The target was a DUF86 domain-containing protein from Promicromonospora: MTGGVAGSTGGDGAADREKVARYLADLARFGEQARRLVSEGHEAYMAQTFDGERSRGFGEHIVLNIATVAERLPEWFKEQHPDIGWPALKGMRNLIAHVYDGVDDELVWRALEKRVPWMVEELLH

The starting design was a nanobody, numbered sequentially along its chain: QVKLEESGGGSVQTGGSLRLTCAASGRTISEFTIGWFRQAPGKEREFVSGIIGWLDYTGYADSVKGRFTISRDNAKNTVDLQMNSLKPEDTAIYYCAAAGAEKLRFKEELFAYWGQGTQVTVSS

Predicted starting complex, target first:
């Protein structure tokens, strides 16, 4: 019996699909984090205060986590969702990780506000 | 990959308007970072305006802010540059360029694909 998820013995497909399901659950969690952060408002996010600094730090963390999941997702899954912009997520990770280049806070905000919720909806529903 | 073709250039008097169009073929333009650059005679090529397709985020050189507007039309697979209140110093060859999907900045050296350019001439 070819089974996939229903527990066929030794199938790579079942393990692979289980891995994807776990990563999608992670994406759902990161999406909710982004939604909550964005709900605090652009002004609060950009504020030159300790609270603003924490918000921006958390925003970068969310994007980095999403980019990590995207790197871990199998190619067959990503090929089914070409409109997501997988290379651009890698670009965001690299941009954020560059200590000496600085992070464009407006770019991170734009990703959290618009792109992340869209991606989560597209991939999970 | 992507092939770019500019159109809409021409001659106009100071204060006039022109609309440049960059048409892409081969790939979907919305995944690229698109930049408009220009080169006047005897000067280095300079950034004018750009859009990061993945984020739909726009940028402008200080010299054109408030006068130029960049926009994208996914259905036509084009990026347009609406140029208003044109000045003689806007006279140049305008180039459309595309950077790979992972390039999220408007630095000229990141742009791998270039159109042939279109001439814009603004007379006094």
């Amino acid at each position: 019996m070819t089974g996939g998820v229903a527990g066929s013995t030794g199938g790579d497909g079942a393990a692979d699909r289980e891995k994807v399901a776990r990563y999608l659950a992670d994406l759902a969690r990161f999406g909710e984090q982004a939604r909550r952060l964005v709900s605090e408002g652009h002004e609060a996010y950009m504020a030159q205060t300790f609270d603003g600094e924490r918000s921006r730090g958390f925003g970068e963390h969310i994007v980095l986590n999403i980019a990590t999941v995207a790197e871990r997702l199998p190619e067959w899954f990503k090929e089914q969702h070409p409109d997501i912009g997988w290379p651009a997520l890698k670009g965001m990770r690299n941009l954020i990780a560059h200590v000496y280049d600085g992070v464009d806070d407006e770019l991170v905000w734009r990703a959290l506000e618009k792109r992340v919720p869209w991606m989560v909806e597209e991939l999970l529903h | 990959q992507v092939k770019l073709e500019e159109s809409g250039g021409g001659s106009v008097q100071t204060g006039g308007s022109l609309r440049l169009t960059c048409a892409a073929s081969g790939r979907t333009i919305s995944e690229f970072t698109i930049g408009w650059f220009r080169q006047a005679p005897g000067k280095e090529r300079e950034f004018v305006s750009g859009i990061i397709g993945w984020l739909d985020y726009t940028g402008y050189a200080d010299s054109v802010k408030g006068r130029f507007t960049i926009s994208r039309d996914n259905a036509k697979n084009t990026v347009d540059l609406q140029m208003n209140s044109l000045k003689p110093e806007d006279t140049a060859i305008y180039y459309c360029a595309a950077a790979g999907a992972e390039k999220l900045r408007f630095k000229e050296e990141l742009f791998a694909y270039w159109g042939q350019g279109t001439q814009v001439t603004v007379s006094s």

Nothing was measured in the lab, so every structure and every effect described here is a computational prediction.

## Mutant 1: Y57N

Y57N sharply decreased predicted affinity. In the starting design, Tyr57 of the binder's CDR2 lay against Glu106 and Leu107 on a target helix. The mutant could not be placed reliably on the target, perhaps because a small polar amide cannot cover a leucine as an aromatic ring does.

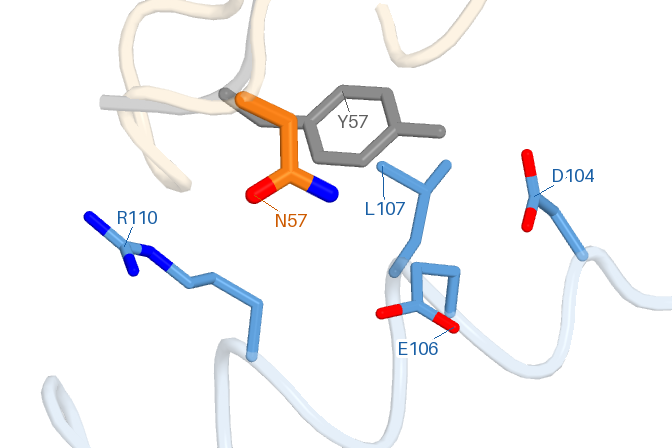
Y57N overlaid on the earlier pose near target Glu106 and Leu107, with the old side chain gray, the new one orange and target residues blue. Each close-up shows one of several predicted models, with close polar atoms joined by dashes; the text counts only contacts that most of the models share.

## Mutant 2: Y57F/E102D/L104Q

With Y57F/E102D/L104Q, predicted binding was much weaker, and no dependable complex emerged. The ring at binder position 57 survived, but two CDR3 contacts were altered: Glu102, which had rested on target Pro87, was shortened, and Leu104, which had covered target Gly91 and Met92, became polar. Glutamine seemed a poor match for that nonpolar patch, though the three effects could not be separated.

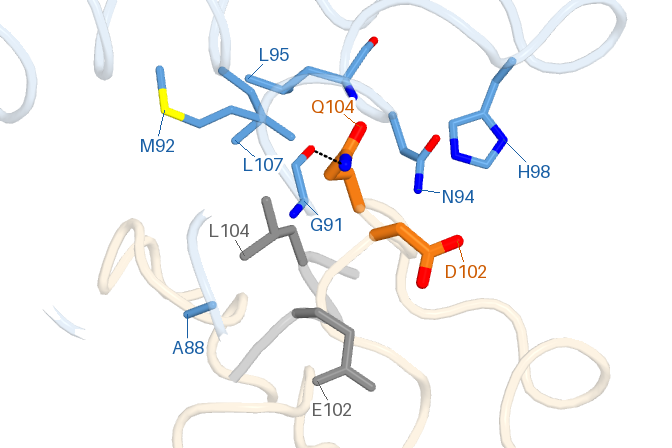
L104Q and E102D with target Ala88, Gly91, Met92 and Leu95.

## Mutant 3: E31D/Y57G/L104E

E31D/Y57G/L104E was predicted to be strongly deleterious. The binder's Glu31, in CDR1, had made no lasting contact. The other mutations removed the ring from target Leu107 and put a charge where leucine had met target Gly91 and Met92. Either could explain why the model found no convincing pose.

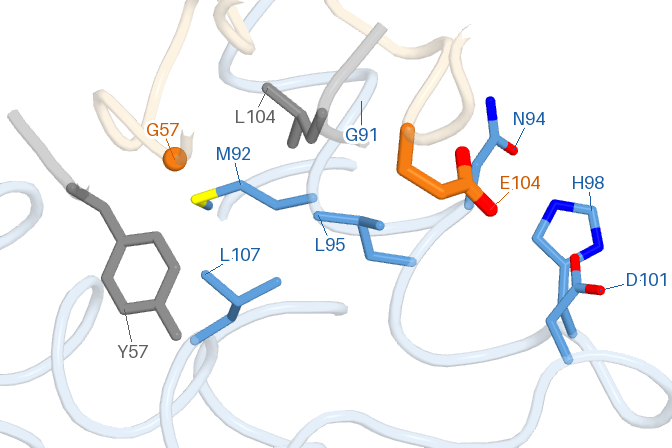
L104E and Y57G with target Gly91, Met92 and Leu107.

## Mutant 4: L55F/Y57I

Predicted affinity fell steeply with L55F/Y57I. The binder's Leu55 had nestled against target Leu107, Arg110 and Ala111, with a backbone hydrogen bond to Arg110. Both replacements were hydrophobic, yet the binding mode became uncertain, suggesting that shape mattered in this part of CDR2 as well as hydrophobicity.

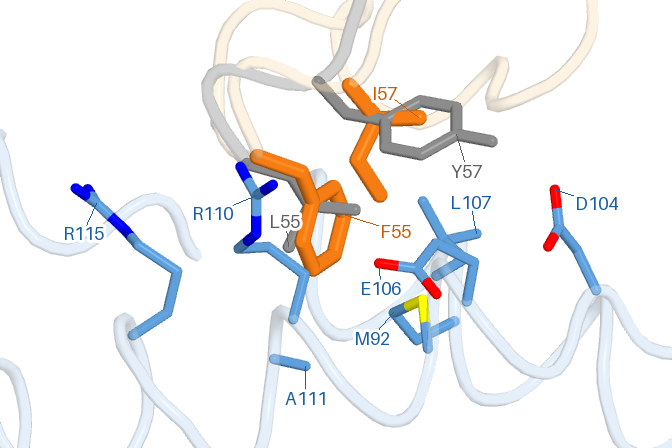
L55F and Y57I with target Glu106, Leu107, Arg110 and Ala111.

## Mutant 5: Y57L/E102R/R105L

Y57L/E102R/R105L also made predicted binding far weaker. The binder lost its ring at position 57, reversed the charge beside target Pro87, and gave up Arg105, which had touched target Leu95 and formed a salt bridge with target Asp101. Without a trustworthy pose, no single change could be blamed, and the starting design remained the running best.

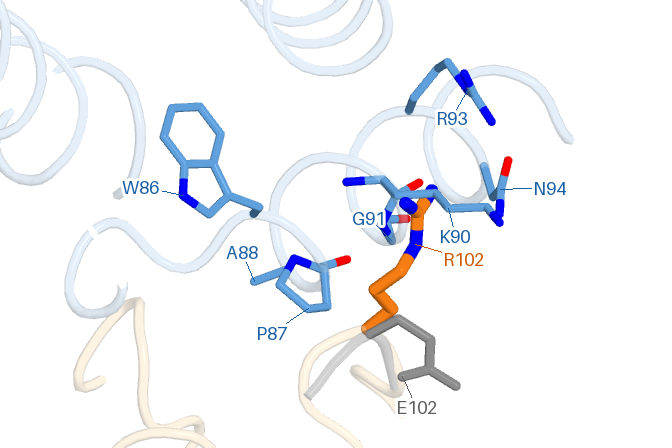
E102R overlaid on the earlier pose near target Pro87 and Ala88.

## Mutant 6: T28S/Y57F/A101Q

T28S/Y57F/A101Q increased predicted affinity and became the running best. The binder's Phe57 stayed on target Leu107, although the Glu106 contact was absent in this model, so the tyrosine hydroxyl appeared dispensable. In CDR3, Ala101 had only grazed target Pro87 and Ala88, whereas the longer Gln101 settled onto Ala88. Binder position 28, in CDR1, made no stable contact before or after. The gain could have come from any of these changes, and all three were carried forward.

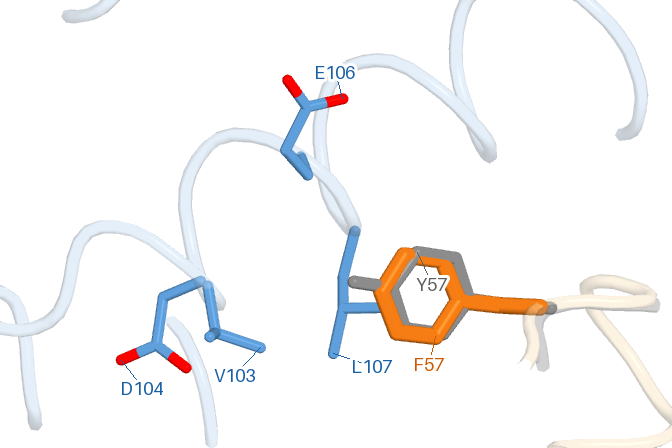
Y57F with target Val103, Asp104, Glu106 and Leu107.

## Mutant 7: T58P/R105I

Predicted binding was stronger with T58P/R105I, and both mutations joined the running best. The binder's Pro58 brushed target Arg110, where threonine had made no persistent contact, and nearby Leu55 gained packing against target Arg115. Proline restricts the backbone and may have steadied CDR2. In CDR3, Ile105 gave up the salt bridge to target Asp101 and only skimmed target Leu95. That bridge was evidently not essential, although neither mutation was tested alone.

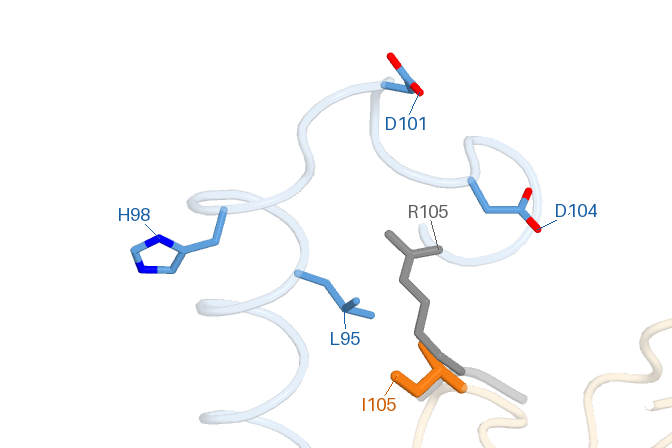
R105I with target Leu95, His98, Asp101 and Asp104.

## Mutant 8: L55V/D56V

L55V/D56V caused a large drop in predicted affinity, leaving no credible pose. The binder's Leu55 and Asp56 had both hydrogen-bonded to target Arg110 through backbone, and Leu55 had also reached target Leu107, Ala111 and Arg115. Valine is shorter than leucine and branches close to the main chain, so two in a row may have both thinned the packing and distorted the loop.

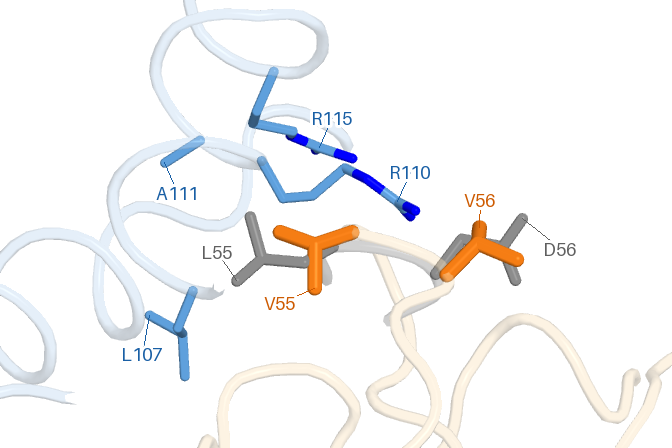
L55V and D56V overlaid on the earlier pose near target Leu107, Arg110, Ala111 and Arg115.

## Mutant 9: E102Y/I105M

The pair E102Y/I105M was predicted to be highly deleterious. In the running best, the binder's Glu102 lay on target Pro87 and Ala88, while Ile105 had only a glancing contact with target Leu95. A bulky neutral ring may have suited the site less well than an acid, but the complex was too uncertain to show this or to clear the methionine.

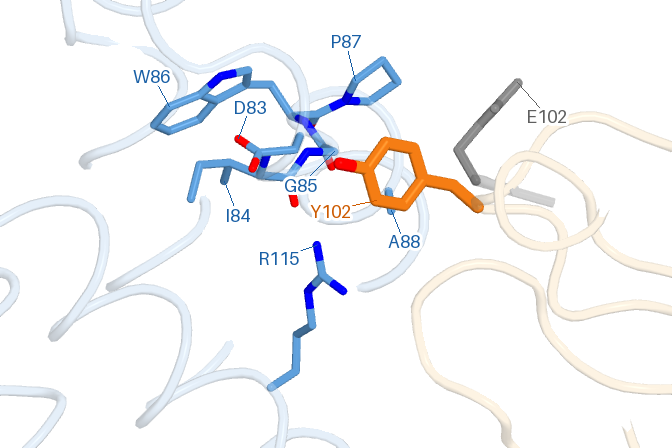
E102Y overlaid on the earlier pose near target Trp86, Pro87 and Ala88.

## Mutant 10: L55F

On its own, L55F weakened predicted binding, though not drastically. The binder's Phe55 kept the backbone hydrogen bond to target Arg110 but stopped packing against it, and reached over to target Ala88 and Met92. Its neighbor Trp54 lost target Leu89 and Met92 while picking up Ile84. The larger ring apparently competed with the tryptophan for the same surface, so its new contacts came at a cost.

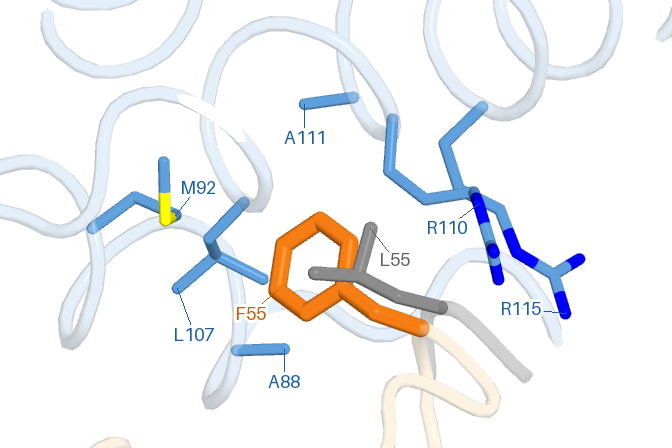
L55F with target Ala88, Met92, Leu107 and Arg110.

## Mutant 11: T33I/G53F/W54I

T33I/G53F/W54I greatly reduced predicted affinity. The binder's Trp54 had hydrogen-bonded to the target backbone at Ile84 and Gly85 and packed against Gly85, Ala88, Leu89, Met92 and Arg115. Ile54 retained only the Gly85 and Arg115 contacts, including a backbone hydrogen bond to the latter, and binder Leu55 lost its packing on target Arg110. Isoleucine has neither the indole's breadth nor its NH donor, which offers the likeliest explanation. Binder positions 33 and 53 never settled against the target, but could have acted indirectly.

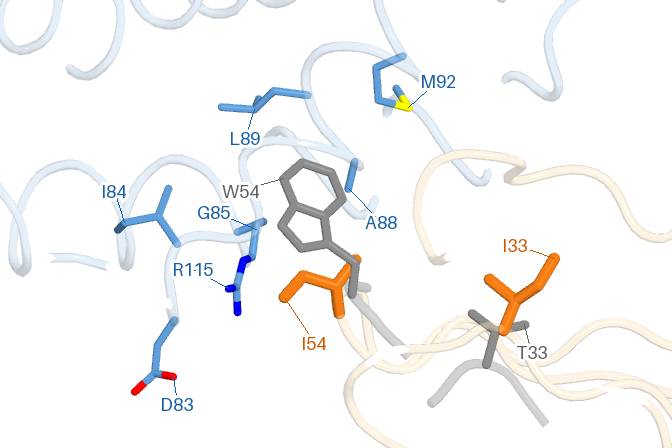
W54I and T33I with target Ile84, Gly85, Ala88, Leu89 and Met92.

## Mutant 12: L55F/F57L/L104T

Predicted binding was far weaker for L55F/F57L/L104T, and the pose was unresolved. In the running best, the binder's Phe57 covered target Glu106, Leu107 and Arg110, and Leu104 covered target Gly91, Met92 and Leu95. The loss exceeded that of L55F alone, implying an additional cost from removing the ring, shrinking the leucine, or both.

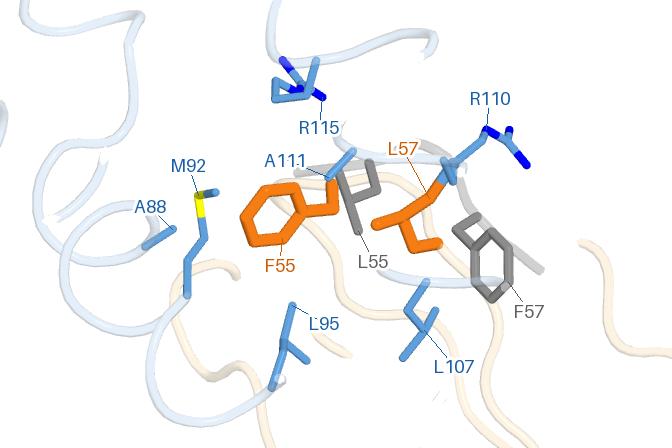
L55F and F57L with target Met92, Leu107, Arg110 and Ala111.

## Mutant 13: L55V/F57R/E102L

L55V/F57R/E102L was predicted to be severely deleterious, with no well-defined complex. Valine shortened the binder's reach toward target Leu107 and Ala111, arginine replaced a ring with a positive charge near target Arg110, and leucine removed the acid beside target Pro87. Any of these could have contributed.

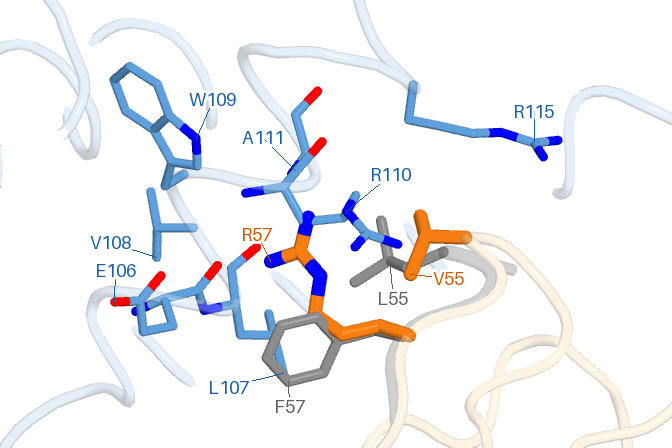
L55V and F57R overlaid on the earlier pose near target Glu106, Leu107 and Arg110.

## Mutant 14: F57A

The single mutation F57A lowered predicted affinity substantially. The binder's Ala57 still touched target Arg110 but no longer reached Glu106 or Leu107, and binder Leu55 lost its own packing on Arg110. This isolated the value of the ring, which seemed both to cover the target helix and to support its CDR2 neighbor.

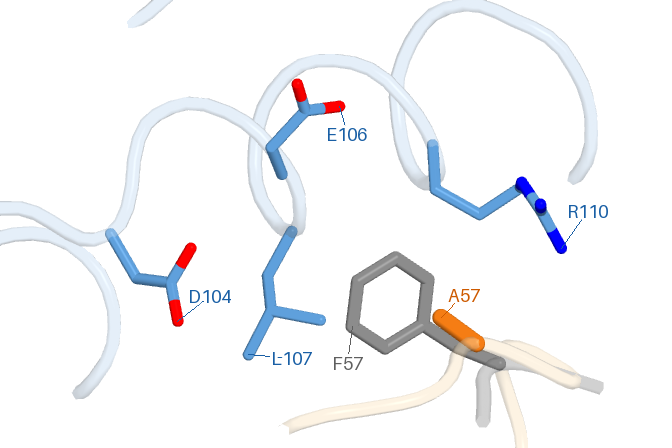
F57A with target Glu106, Leu107 and Arg110.

## Mutant 15: E102D

E102D was predicted to be beneficial and entered the running best. The binder's Asp102 kept the contact with target Pro87 but lost the one with Ala88, so the contacts do not explain the gain. A shorter, less flexible acid may simply have fitted more easily. With both Y57F and E102D now seen in improved designs, L104Q became the main suspect in mutant 2, although the background differed.

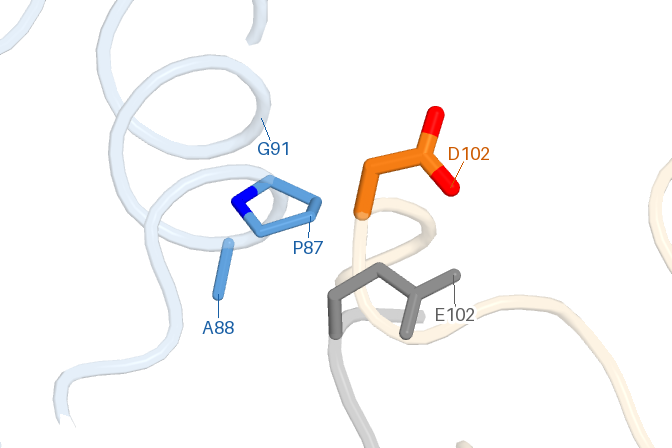
E102D with target Pro87, Ala88 and Gly91.

## Mutant 16: D56Q

D56Q made predicted binding much weaker. The binder's Gln56 preserved the backbone hydrogen bond to target Arg110, so no lost contact accounted for the result. Aspartate may have helped through its negative charge near that arginine or by shaping the CDR2 turn. Either idea would also fit the loss seen when valine occupied this position.

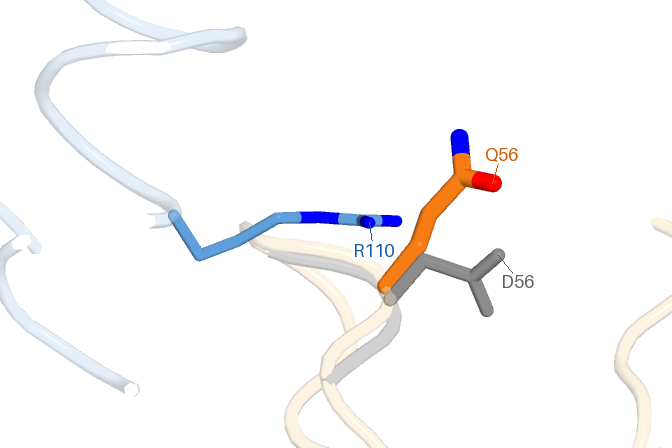
D56Q with target Arg110.

## Mutant 17: W54D/L104F

Predicted affinity decreased steeply with W54D/L104F, and the binder had no reliable placement. A small charged group replaced the binder's indole against target Ala88, Leu89 and Met92, and could not donate its hydrogen bond to the Ile84 backbone. That seemed sufficient cause, though a bulkier side chain over target Gly91 and Met92 may have added to the loss.

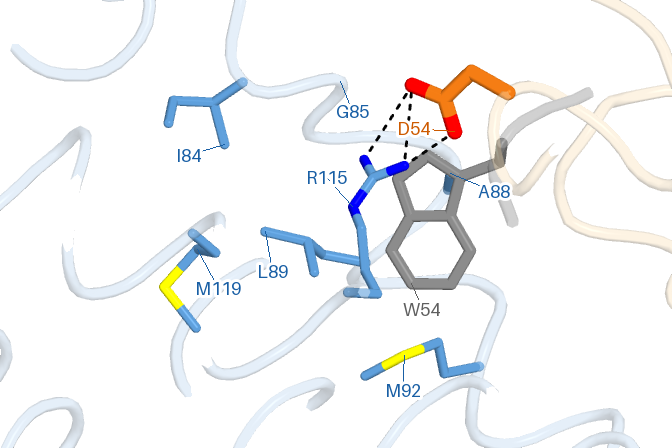
W54D with target Ile84, Ala88, Leu89, Met92 and Arg115.

## Mutant 18: L55W/L104F/I105L

L55W/L104F/I105L was predicted to bind far more weakly, again without a clear pose. Tryptophan at binder position 55 might have crowded Trp54, as phenylalanine appeared to. However, the binder's Leu104 was also enlarged over target Gly91 and Met92, and Ile105, by then resting on target Tyr100, was reshaped, so the cause remained ambiguous.

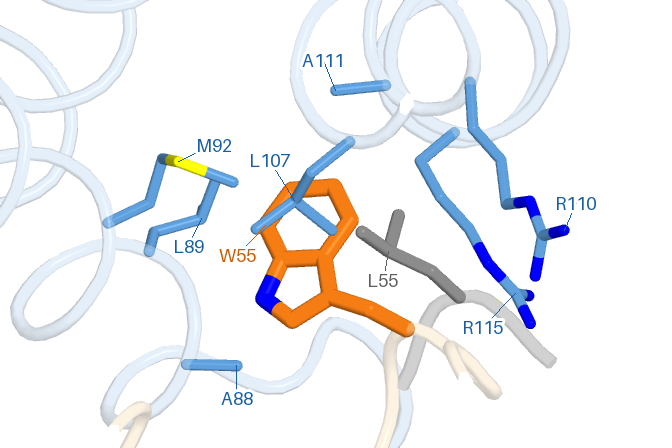
L55W with target Ala88, Met92, Leu107 and Arg115.

## The final design and the target's preferences

The best design overall was mutant 15, which carried T28S/Y57F/T58P/A101Q/E102D/R105I. It had a confidently modelled interface and far stronger predicted binding than the starting design.

Its sequence was: QVKLEESGGGSVQTGGSLRLTCAASGRSISEFTIGWFRQAPGKEREFVSGIIGWLDFPGYADSVKGRFTISRDNAKNTVDLQMNSLKPEDTAIYYCAAAGQDKLIFKEELFAYWGQGTQVTVSS

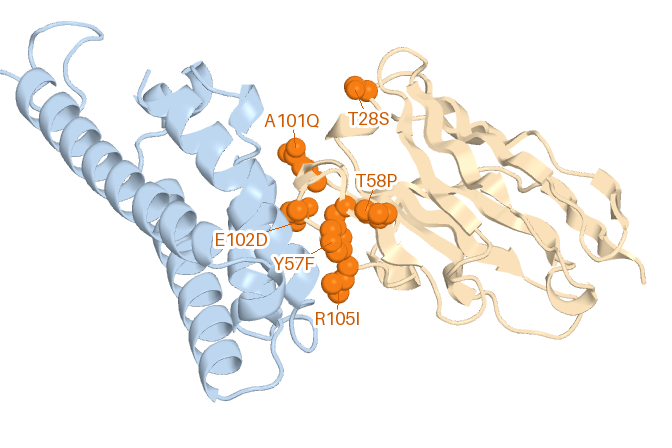
The final complex, with the target pale blue, the binder pale orange and side chains that differ from the start as orange spheres.

The predictions favored a closely fitted CDR2 against the target's helices. At binder position 54 they favored tryptophan, covering target Ala88, Leu89, Met92 and Arg115 and hydrogen-bonding to the Ile84 backbone, though it was never replaced alone. Beside it they favored leucine at 55 against target Leu107, Arg110, Ala111 and Arg115, aspartate at 56 near Arg110, and an aromatic ring at 57 over Leu107, which the untested binder Ile52 also touched.

In CDR3, the models preferred a short acid at 102 beside target Pro87, and every mutant lacking Leu104 over target Gly91 and Met92 fared badly, always alongside other changes. The binder's Gln101, Pro58 and Ile105 arrived in favorable combinations, without individual proof. In the final model, binder Ile105 and Leu110 packed on target Tyr100, and binder Lys107 formed a salt bridge with target Asp101.

The predictions argued against small or polar replacements for the binder's hydrophobic anchors at 54, 57 and 104, against removing the acid at 56, and against extra bulk at 55, where a ring appeared to displace the neighboring tryptophan.